Biochemist: The target is a Streptomyces DF family (seleno)protein: MNVEVLVIPDCPHSEPAAARVRQVLTELGLDDVEVSTRVITDQVQAERTGFTGSPTLLIDGHDPFTEPGRQAGLACRVYRTPDGFSGLPSPGQLRQALTSEPSQTRGDTRTGRVHEGKHGP

The starting binder is an antibody Fv: VH: QVQLQESGAELVRPGASVKLSCKASGYTFTIYFMNWVKQRPGQGLEWIGNIYPKNGSTNYNQKFKDKATLTVDKSSNTAYIQLSSPTSEDSAVYYCTRGAEVFAYWGQGTTLTVSA VL: DIQLTQSPALMSASPGEKVTMTCSASSSIVFLYWYQQKPRSSPKPWIYLPSFHVSGVPARFSGSGSGTSYSLTISSMEAEDAATYYCQQGNSLPRTFGGGTKLELK

Computed backbone of the complex, before any changes:
Amino acid sequence: MNVEVLVIPDCPHSEPAAARVRQVLTELGLDDVEVSTRVITDQVQAERTGFTGSPTLLIDGHDPFTEPGRQAGLACRVYRTPDGFSGLPSPGQLRQALTSEPSQTRGDTRTGRVHEGKHGP
Amino acid sequence: QVQLQESGAELVRPGASVKLSCKASGYTFTIYFMNWVKQRPGQGLEWIGNIYPKNGSTNYNQKFKDKATLTVDKSSNTAYIQLSSPTSEDSAVYYCTRGAEVFAYWGQGTTLTVSA
Amino acid sequence: DIQLTQSPALMSASPGEKVTMTCSASSSIVFLYWYQQKPRSSPKPWIYLPSFHVSGVPARFSGSGSGTSYSLTISSMEAEDAATYYCQQGNSLPRTFGGGTKLELK
Repeated sequence: MNVEVLVIPDCPHSEPAAARVRQVLTELGLDDVEVSTRVITDQVQAERTGFTGSPTLLIDGHDPFTEPGRQAGLACRVYRTPDGFSGLPSPGQLRQALTSEPSQTRGDTRTGRVHEGKHGP
Repeated sequence: QVQLQESGAELVRPGASVKLSCKASGYTFTIYFMNWVKQRPGQGLEWIGNIYPKNGSTNYNQKFKDKATLTVDKSSNTAYIQLSSPTSEDSAVYYCTRGAEVFAYWGQGTTLTVSA
Repeated sequence: DIQLTQSPALMSASPGEKVTMTCSASSSIVFLYWYQQKPRSSPKPWIYLPSFHVSGVPARFSGSGSGTSYSLTISSMEAEDAATYYCQQGNSLPRTFGGGTKLELK
């Protein structure tokens, strides 16, 4: 599993996104998962990476929080969480996202057993 | 403490290229976007574009892409805007401002007057 | 480009009056920012939407709205509130501003 955190600086709702992701990975016993941070600097890069606002989380290149109608672009992002709007997904949302994406595994081509999110690798 | 110090007022003739400067202090210059904003009396505020100093990447408002060139000098923590072929419509106050989406820190503004 | 239309362009209020001004977007947006500008000064960030606390802004100022319709409200006008207010969208490039609402003390 590879986790990228795509960001722009100075978002007013920003919190340390990479730090929260690493903390959740530690709680899940996934301390060996690499978390990288990348600054998105122009519109072309935003479109190429699927960056729909800061922060964007990519798990093996996929954004688990995709929303219809959001466009790629240099903007801050708002997440709907159980506690209201936030600049980051909640820890619970992150746990679910980090444990619920097994269907795109690189080492196993079987895809017929994907049914629910559960704690992951 | 973040400070953005802009160059002094400029009076130029039409067609004479001009370069305005913005010296930044109080933060790590290379890892925050610097923007330029134009303000004409009665026409409000227009975003010209921005630059990410670490790698020089720019984003321009299409309206200004043939008028303005944004550059930086990382060694002096200074951002620049160069205006090509100025006309009376380029007479305005030009602000540098730090921010990507919202502009939290502003310079004091530079008045550019393009003489007839 | 997302166009922002502010209304009214000019208004007056006496001390103690409630003030409301509007900003309409040409398409749906999520982030809208308000700036206060006094004469001979640069704009100052004032209200961030969705709600985010901006240090030093008096509690009598509030913002509301979503989608294409936004407002800034002063619950009780004070003399120091006389200024021009601009809205700005952060949803896309280019960043765009409204034309401004000039608020004068009556």

Where do they meet?

Structural biologist: Mainly at target loops spanning I8 to H13 and L74 to V78. Heavy R98 forms a salt bridge with the target's D10, and light-chain aromatics gather around its P12 and H13. Numbering is sequential along each chain, and residues not marked heavy or light are the target's. All structures and binding effects here are predicted, not measured.

Biochemist: Take Y to L at heavy 52, E to S at heavy 101 and F to L at light 52. The tyrosine grazes T41, the glutamate hydrogen-bonds to C76's backbone, and the phenylalanine rests on P12 and H13. Is this a weaker binder?

Structural biologist: Yes, predicted to be far weaker. No reliable pose emerges, and the three mutations cannot be separated.

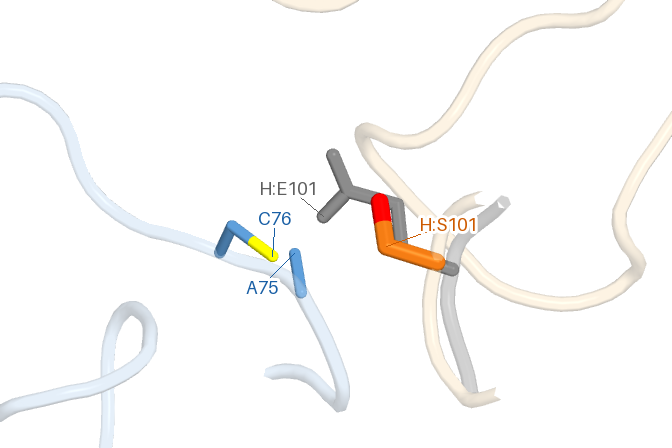
E to S at heavy 101 near A75 and C76, with the old side chain gray, the new orange and the target blue. Throughout, dashed lines are the polar contacts of just the one model drawn; the text counts only contacts that most of the models share.

Biochemist: Now Y to K at heavy 52, beside T41; S to R at heavy 57, which has no steady contact; and Y to V at light 33, against P12. Will this bind worse?

Structural biologist: Yes, far worse in the prediction, with no dependable placement. Losing the ring against P12 may contribute, since aromatics stack well on proline.

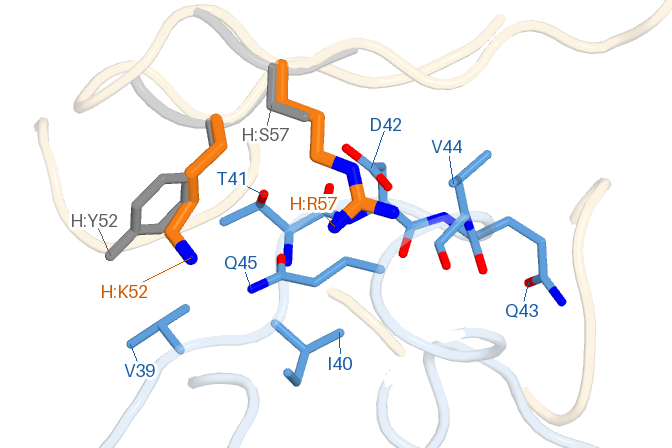
Y to K at heavy 52 and S to R at heavy 57, near V39 through Q45.

Biochemist: Do N to D at heavy 55 and L to Y at light 93, neither steadily touching the target, sacrifice strength?

Structural biologist: Yes, a great deal of predicted strength. The docking becomes uncertain, which the original contacts don't explain.

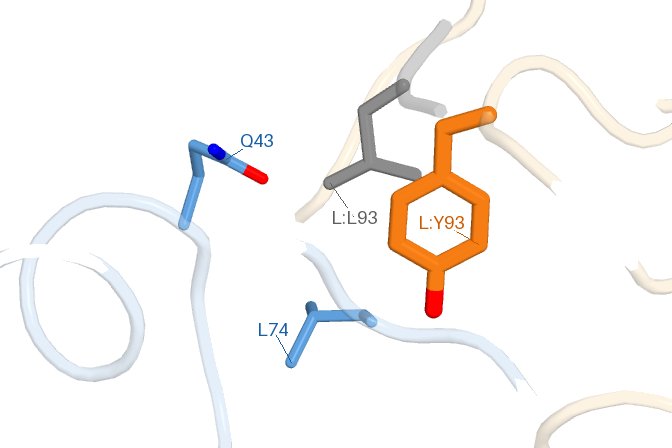
L to Y at light 93, near Q43 and L74.

Biochemist: Suppose the working design acquires Y to T at heavy 32, S to G at heavy 57 and Y to D at light 33. The tyrosines cover P9 with D10, and P12, respectively; the serine is free. Which way does binding move?

Structural biologist: Sharply downward, the prediction says, with no convincing pose. Stripping rings from both prolines plausibly removes too much nonpolar contact.

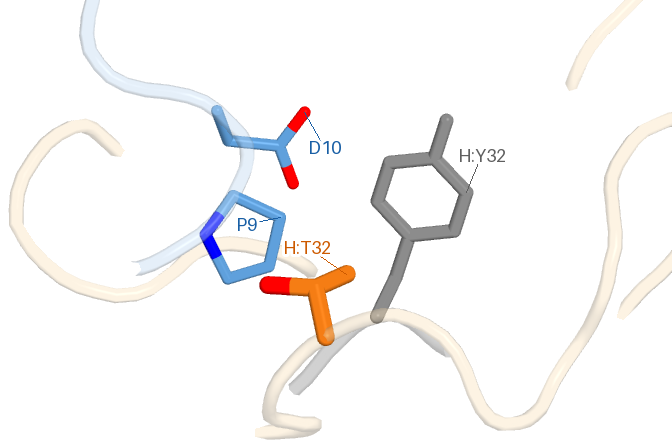
Y to T at heavy 32, near P9 and D10.

Biochemist: Are Y to Q at heavy 52, S to T at heavy 57 and L to A at light 93 tolerated? Only the tyrosine reaches the target, at T41.

Structural biologist: No, predicted affinity drops. The binder shifts, the glutamine only brushes T41, and the other two stay unengaged, so these contacts offer little explanation.

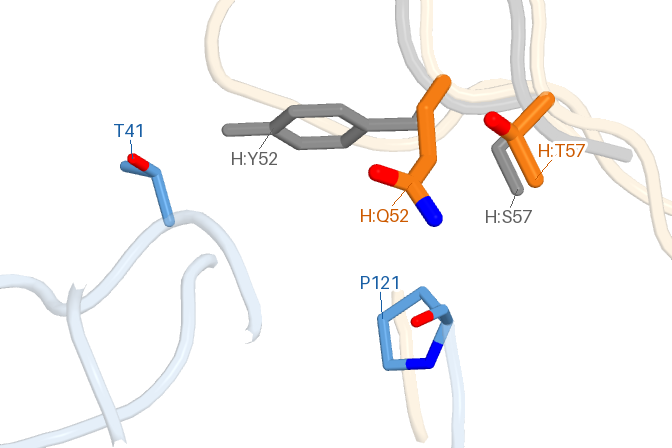
Y to Q at heavy 52 and S to T at heavy 57, with T41 and P121.

Biochemist: What about just Y to L at heavy 52 and E to S at heavy 101, the residues meeting T41 and C76? A weaker binder?

Structural biologist: Yes, computed as far weaker, without a trustworthy pose. The first mutant's loss therefore doesn't require its light-chain mutation.

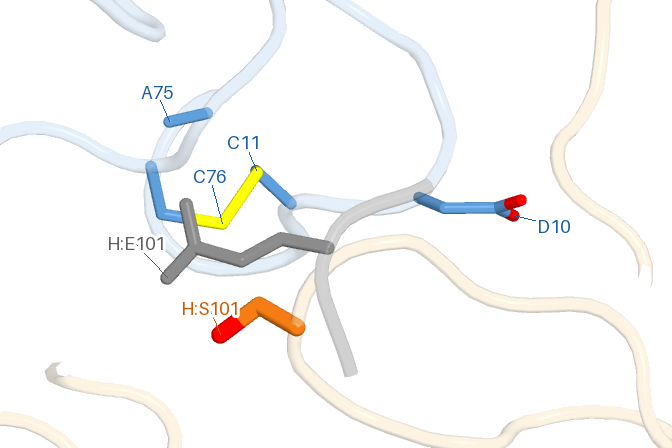
E to S at heavy 101, near D10, C11, A75 and C76.

Biochemist: Combine N to D at heavy 55, off the interface; E to S at heavy 101, bonded to C76; and F to L at light 52, on P12 and H13. Will that bind worse?

Structural biologist: No, it is predicted to bind far better, and becomes the working design. The aspartate stays unengaged, the serine skims D10, P12 and C76, and the leucine keeps both partners. The pose shifts, loosening heavy V102 from P12 and light F31 from H13, while heavy Y52 now hydrogen-bonds to T41's backbone. Removing a negative charge near D10 may help, though no mutation is isolated. The contrast with the first mutant suggests heavy Y52 matters.

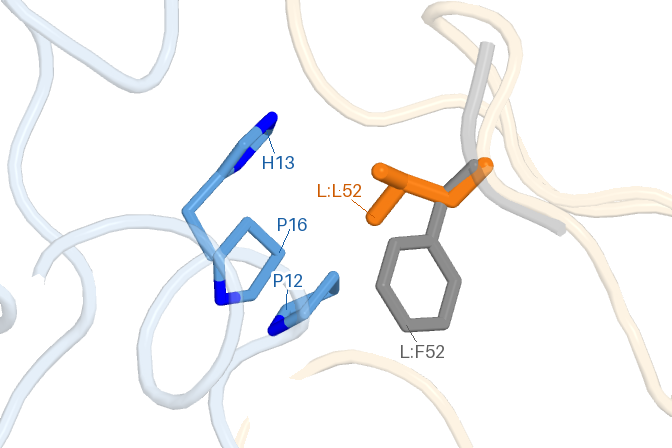
F to L at light 52, near P12, H13 and P16.

Biochemist: From there, take Y to D at heavy 52, V to A at heavy 102 and F to Y at light 31. The tyrosine holds T41 and L74, the valine grazes D10 and P12, and the phenylalanine lies on C76, V78 and G87. Is strength sacrificed?

Structural biologist: Yes, heavily, by prediction, and no clear pose survives. Aspartate probably cannot replace the tyrosine's broad packing surface, though the other mutations may share responsibility.

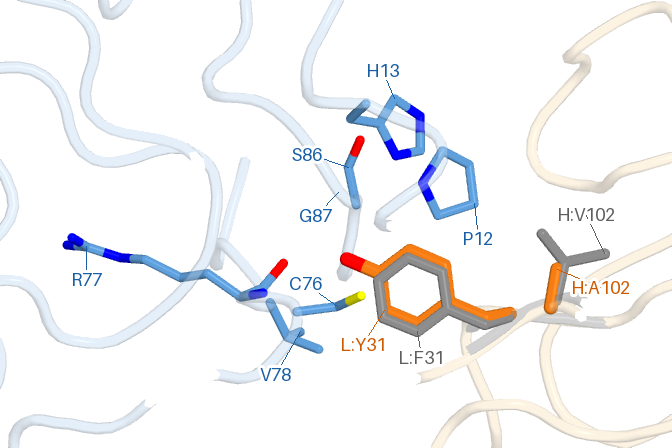
F to Y at light 31 and V to A at heavy 102, near P12, H13 and C76 to V78.

Biochemist: Imagine K to S at heavy 54 and L to Y at light 93. The lysine hydrogen-bonds to T41 and pairs with D42; the leucine is free. Where does binding go?

Structural biologist: Far downward, most likely. The serine loses both partners and the new tyrosine meets L74. In the shifted pose, heavy F33 trades L74 for I8 and T41, and heavy Y52 loses its backbone bond. The missing salt bridge may matter, but this tyrosine also accompanied an earlier loss.

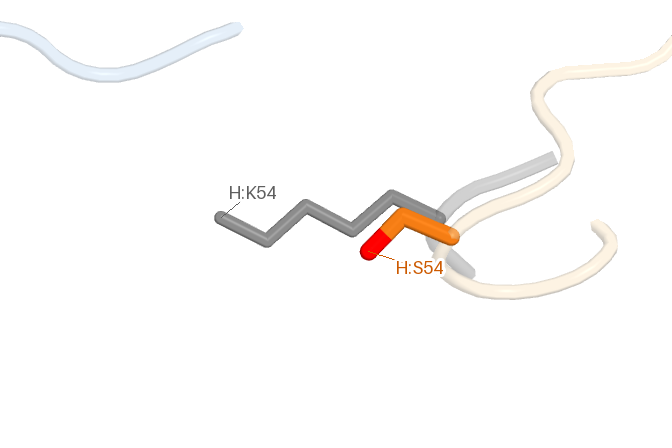
K to S at heavy 54, with no target residue close enough to draw.

Biochemist: Are I to L at heavy 31, G to H at heavy 99 and Y to R at light 33 tolerated? They currently contact T41, D10 (faintly) and P12, respectively.

Structural biologist: No, predicted affinity falls steeply, and the placement is unreliable. Light 33's ring may again be missed, or histidine may crowd a space that suits glycine.

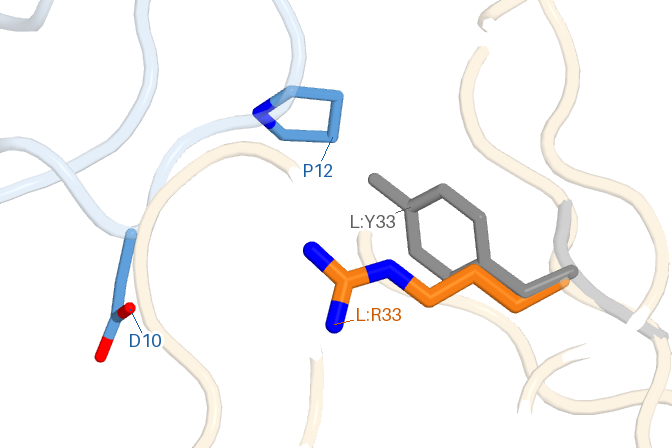
Y to R at light 33, near D10 and P12.

Biochemist: Take Y to I at heavy 52, which holds T41 and L74, and A to Y at heavy 100, which skims I8, D10 and C11. A weaker binder?

Structural biologist: Yes, modelled as far weaker. The isoleucine hardly reaches T41, the new tyrosine meets I8 and E116, and the binder moves, pulling light Y33 off P12. Hydrophobicity alone seems insufficient at heavy 52, and the added bulk at heavy 100 may displace the loops.

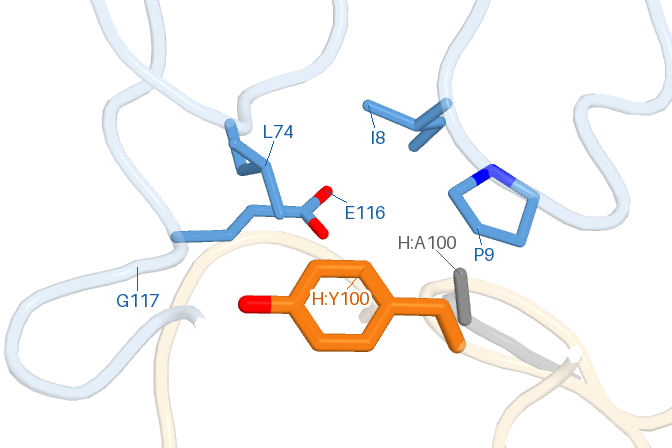
A to Y at heavy 100, near I8, P9, L74 and E116.

Biochemist: Consider A to K at heavy 104, with no steady contact, and L to A at light 52, on P12 and H13. Will it bind worse?

Structural biologist: No, better in the prediction, so both mutations enter the working design. The lysine lies against D10, where positive charge should be welcome, and the alanine retains P12 and H13. The pose adjusts: heavy F33 leaves L74 for P9 and T41, while heavy Y52 gains V39 and gives up its backbone bond. Either mutation could drive the gain.

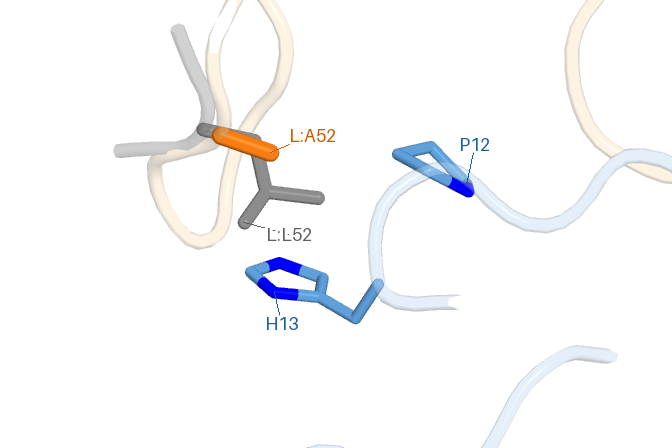
L to A at light 52, near P12 and H13.

Biochemist: Do N to R at heavy 59 and G to R at light 90 sacrifice strength? The asparagine bonds to T41's backbone and touches D42; the glycine grazes L74 and A75.

Structural biologist: Yes, the computed loss is large. Heavy R59 finds no steady partner, light R90 only brushes C76 to V78, and the shift takes heavy F33 off P9 and T41. Long arginines may fit poorly, particularly near the positively charged R77.

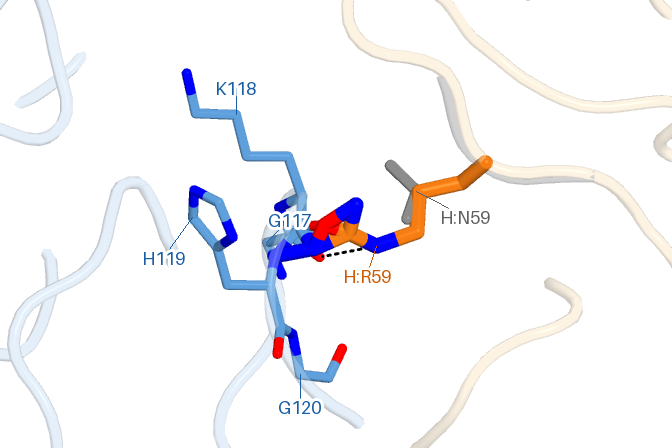
N to R at heavy 59, near G117 through G120.

Biochemist: Suppose we add A to Y at heavy 100, against I8, and S to P at light 51, whose backbone bonds to H13. Which direction?

Structural biologist: Well downward, the prediction indicates. The proline keeps that bond, and the tyrosine packs against I8, L74 and A75, bonding to L74's backbone. Yet heavy F33 loses P9 and T41, and heavy Y52 loses V39. The bulky ring may gain local contacts at the expense of the overall fit.

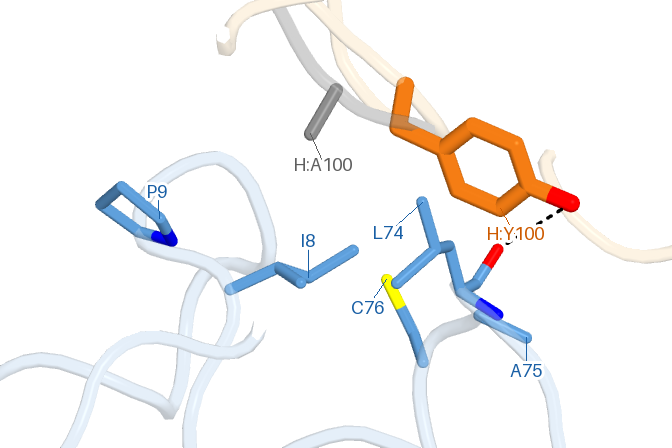
A to Y at heavy 100, near I8, P9 and L74 to C76.

Biochemist: Which design is best overall?

Structural biologist: The one carrying heavy D55, S101 and K104 with light A52, predicted to bind far better than the start, with a confident interface: VH: QVQLQESGAELVRPGASVKLSCKASGYTFTIYFMNWVKQRPGQGLEWIGNIYPKDGSTNYNQKFKDKATLTVDKSSNTAYIQLSSPTSEDSAVYYCTRGASVFKYWGQGTTLTVSA VL: DIQLTQSPALMSASPGEKVTMTCSASSSIVFLYWYQQKPRSSPKPWIYLPSAHVSGVPARFSGSGSGTSYSLTISSMEAEDAATYYCQQGNSLPRTFGGGTKLELK

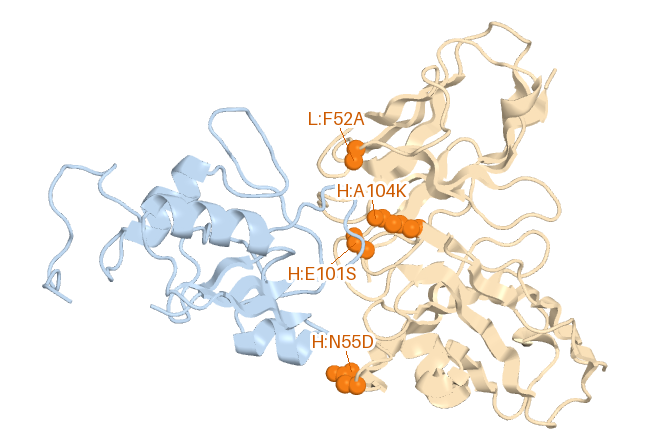
The final complex, target pale blue and binder pale orange, with side chains differing from the start as orange spheres.

Biochemist: What does this target want?

Structural biologist: The predictions favor aromatics around its prolines: heavy Y32 and F33 on P9, light Y33 and Y48 on P12. They favor positive charge beside D10, from heavy R98 and K104. The V39 to D42 stretch takes heavy Y52's ring and hydrogen bonds from heavy S57 and N59, while light F31 covers C76 to V78. Small residues suffice at heavy 100, heavy 101 and light 52.

They disfavor replacing heavy Y52 or light Y33, placing tyrosine at heavy 100 or light 93, and pairing arginines at heavy 59 and light 90. Since the mutations always came in groups, each single-position preference remains an inference.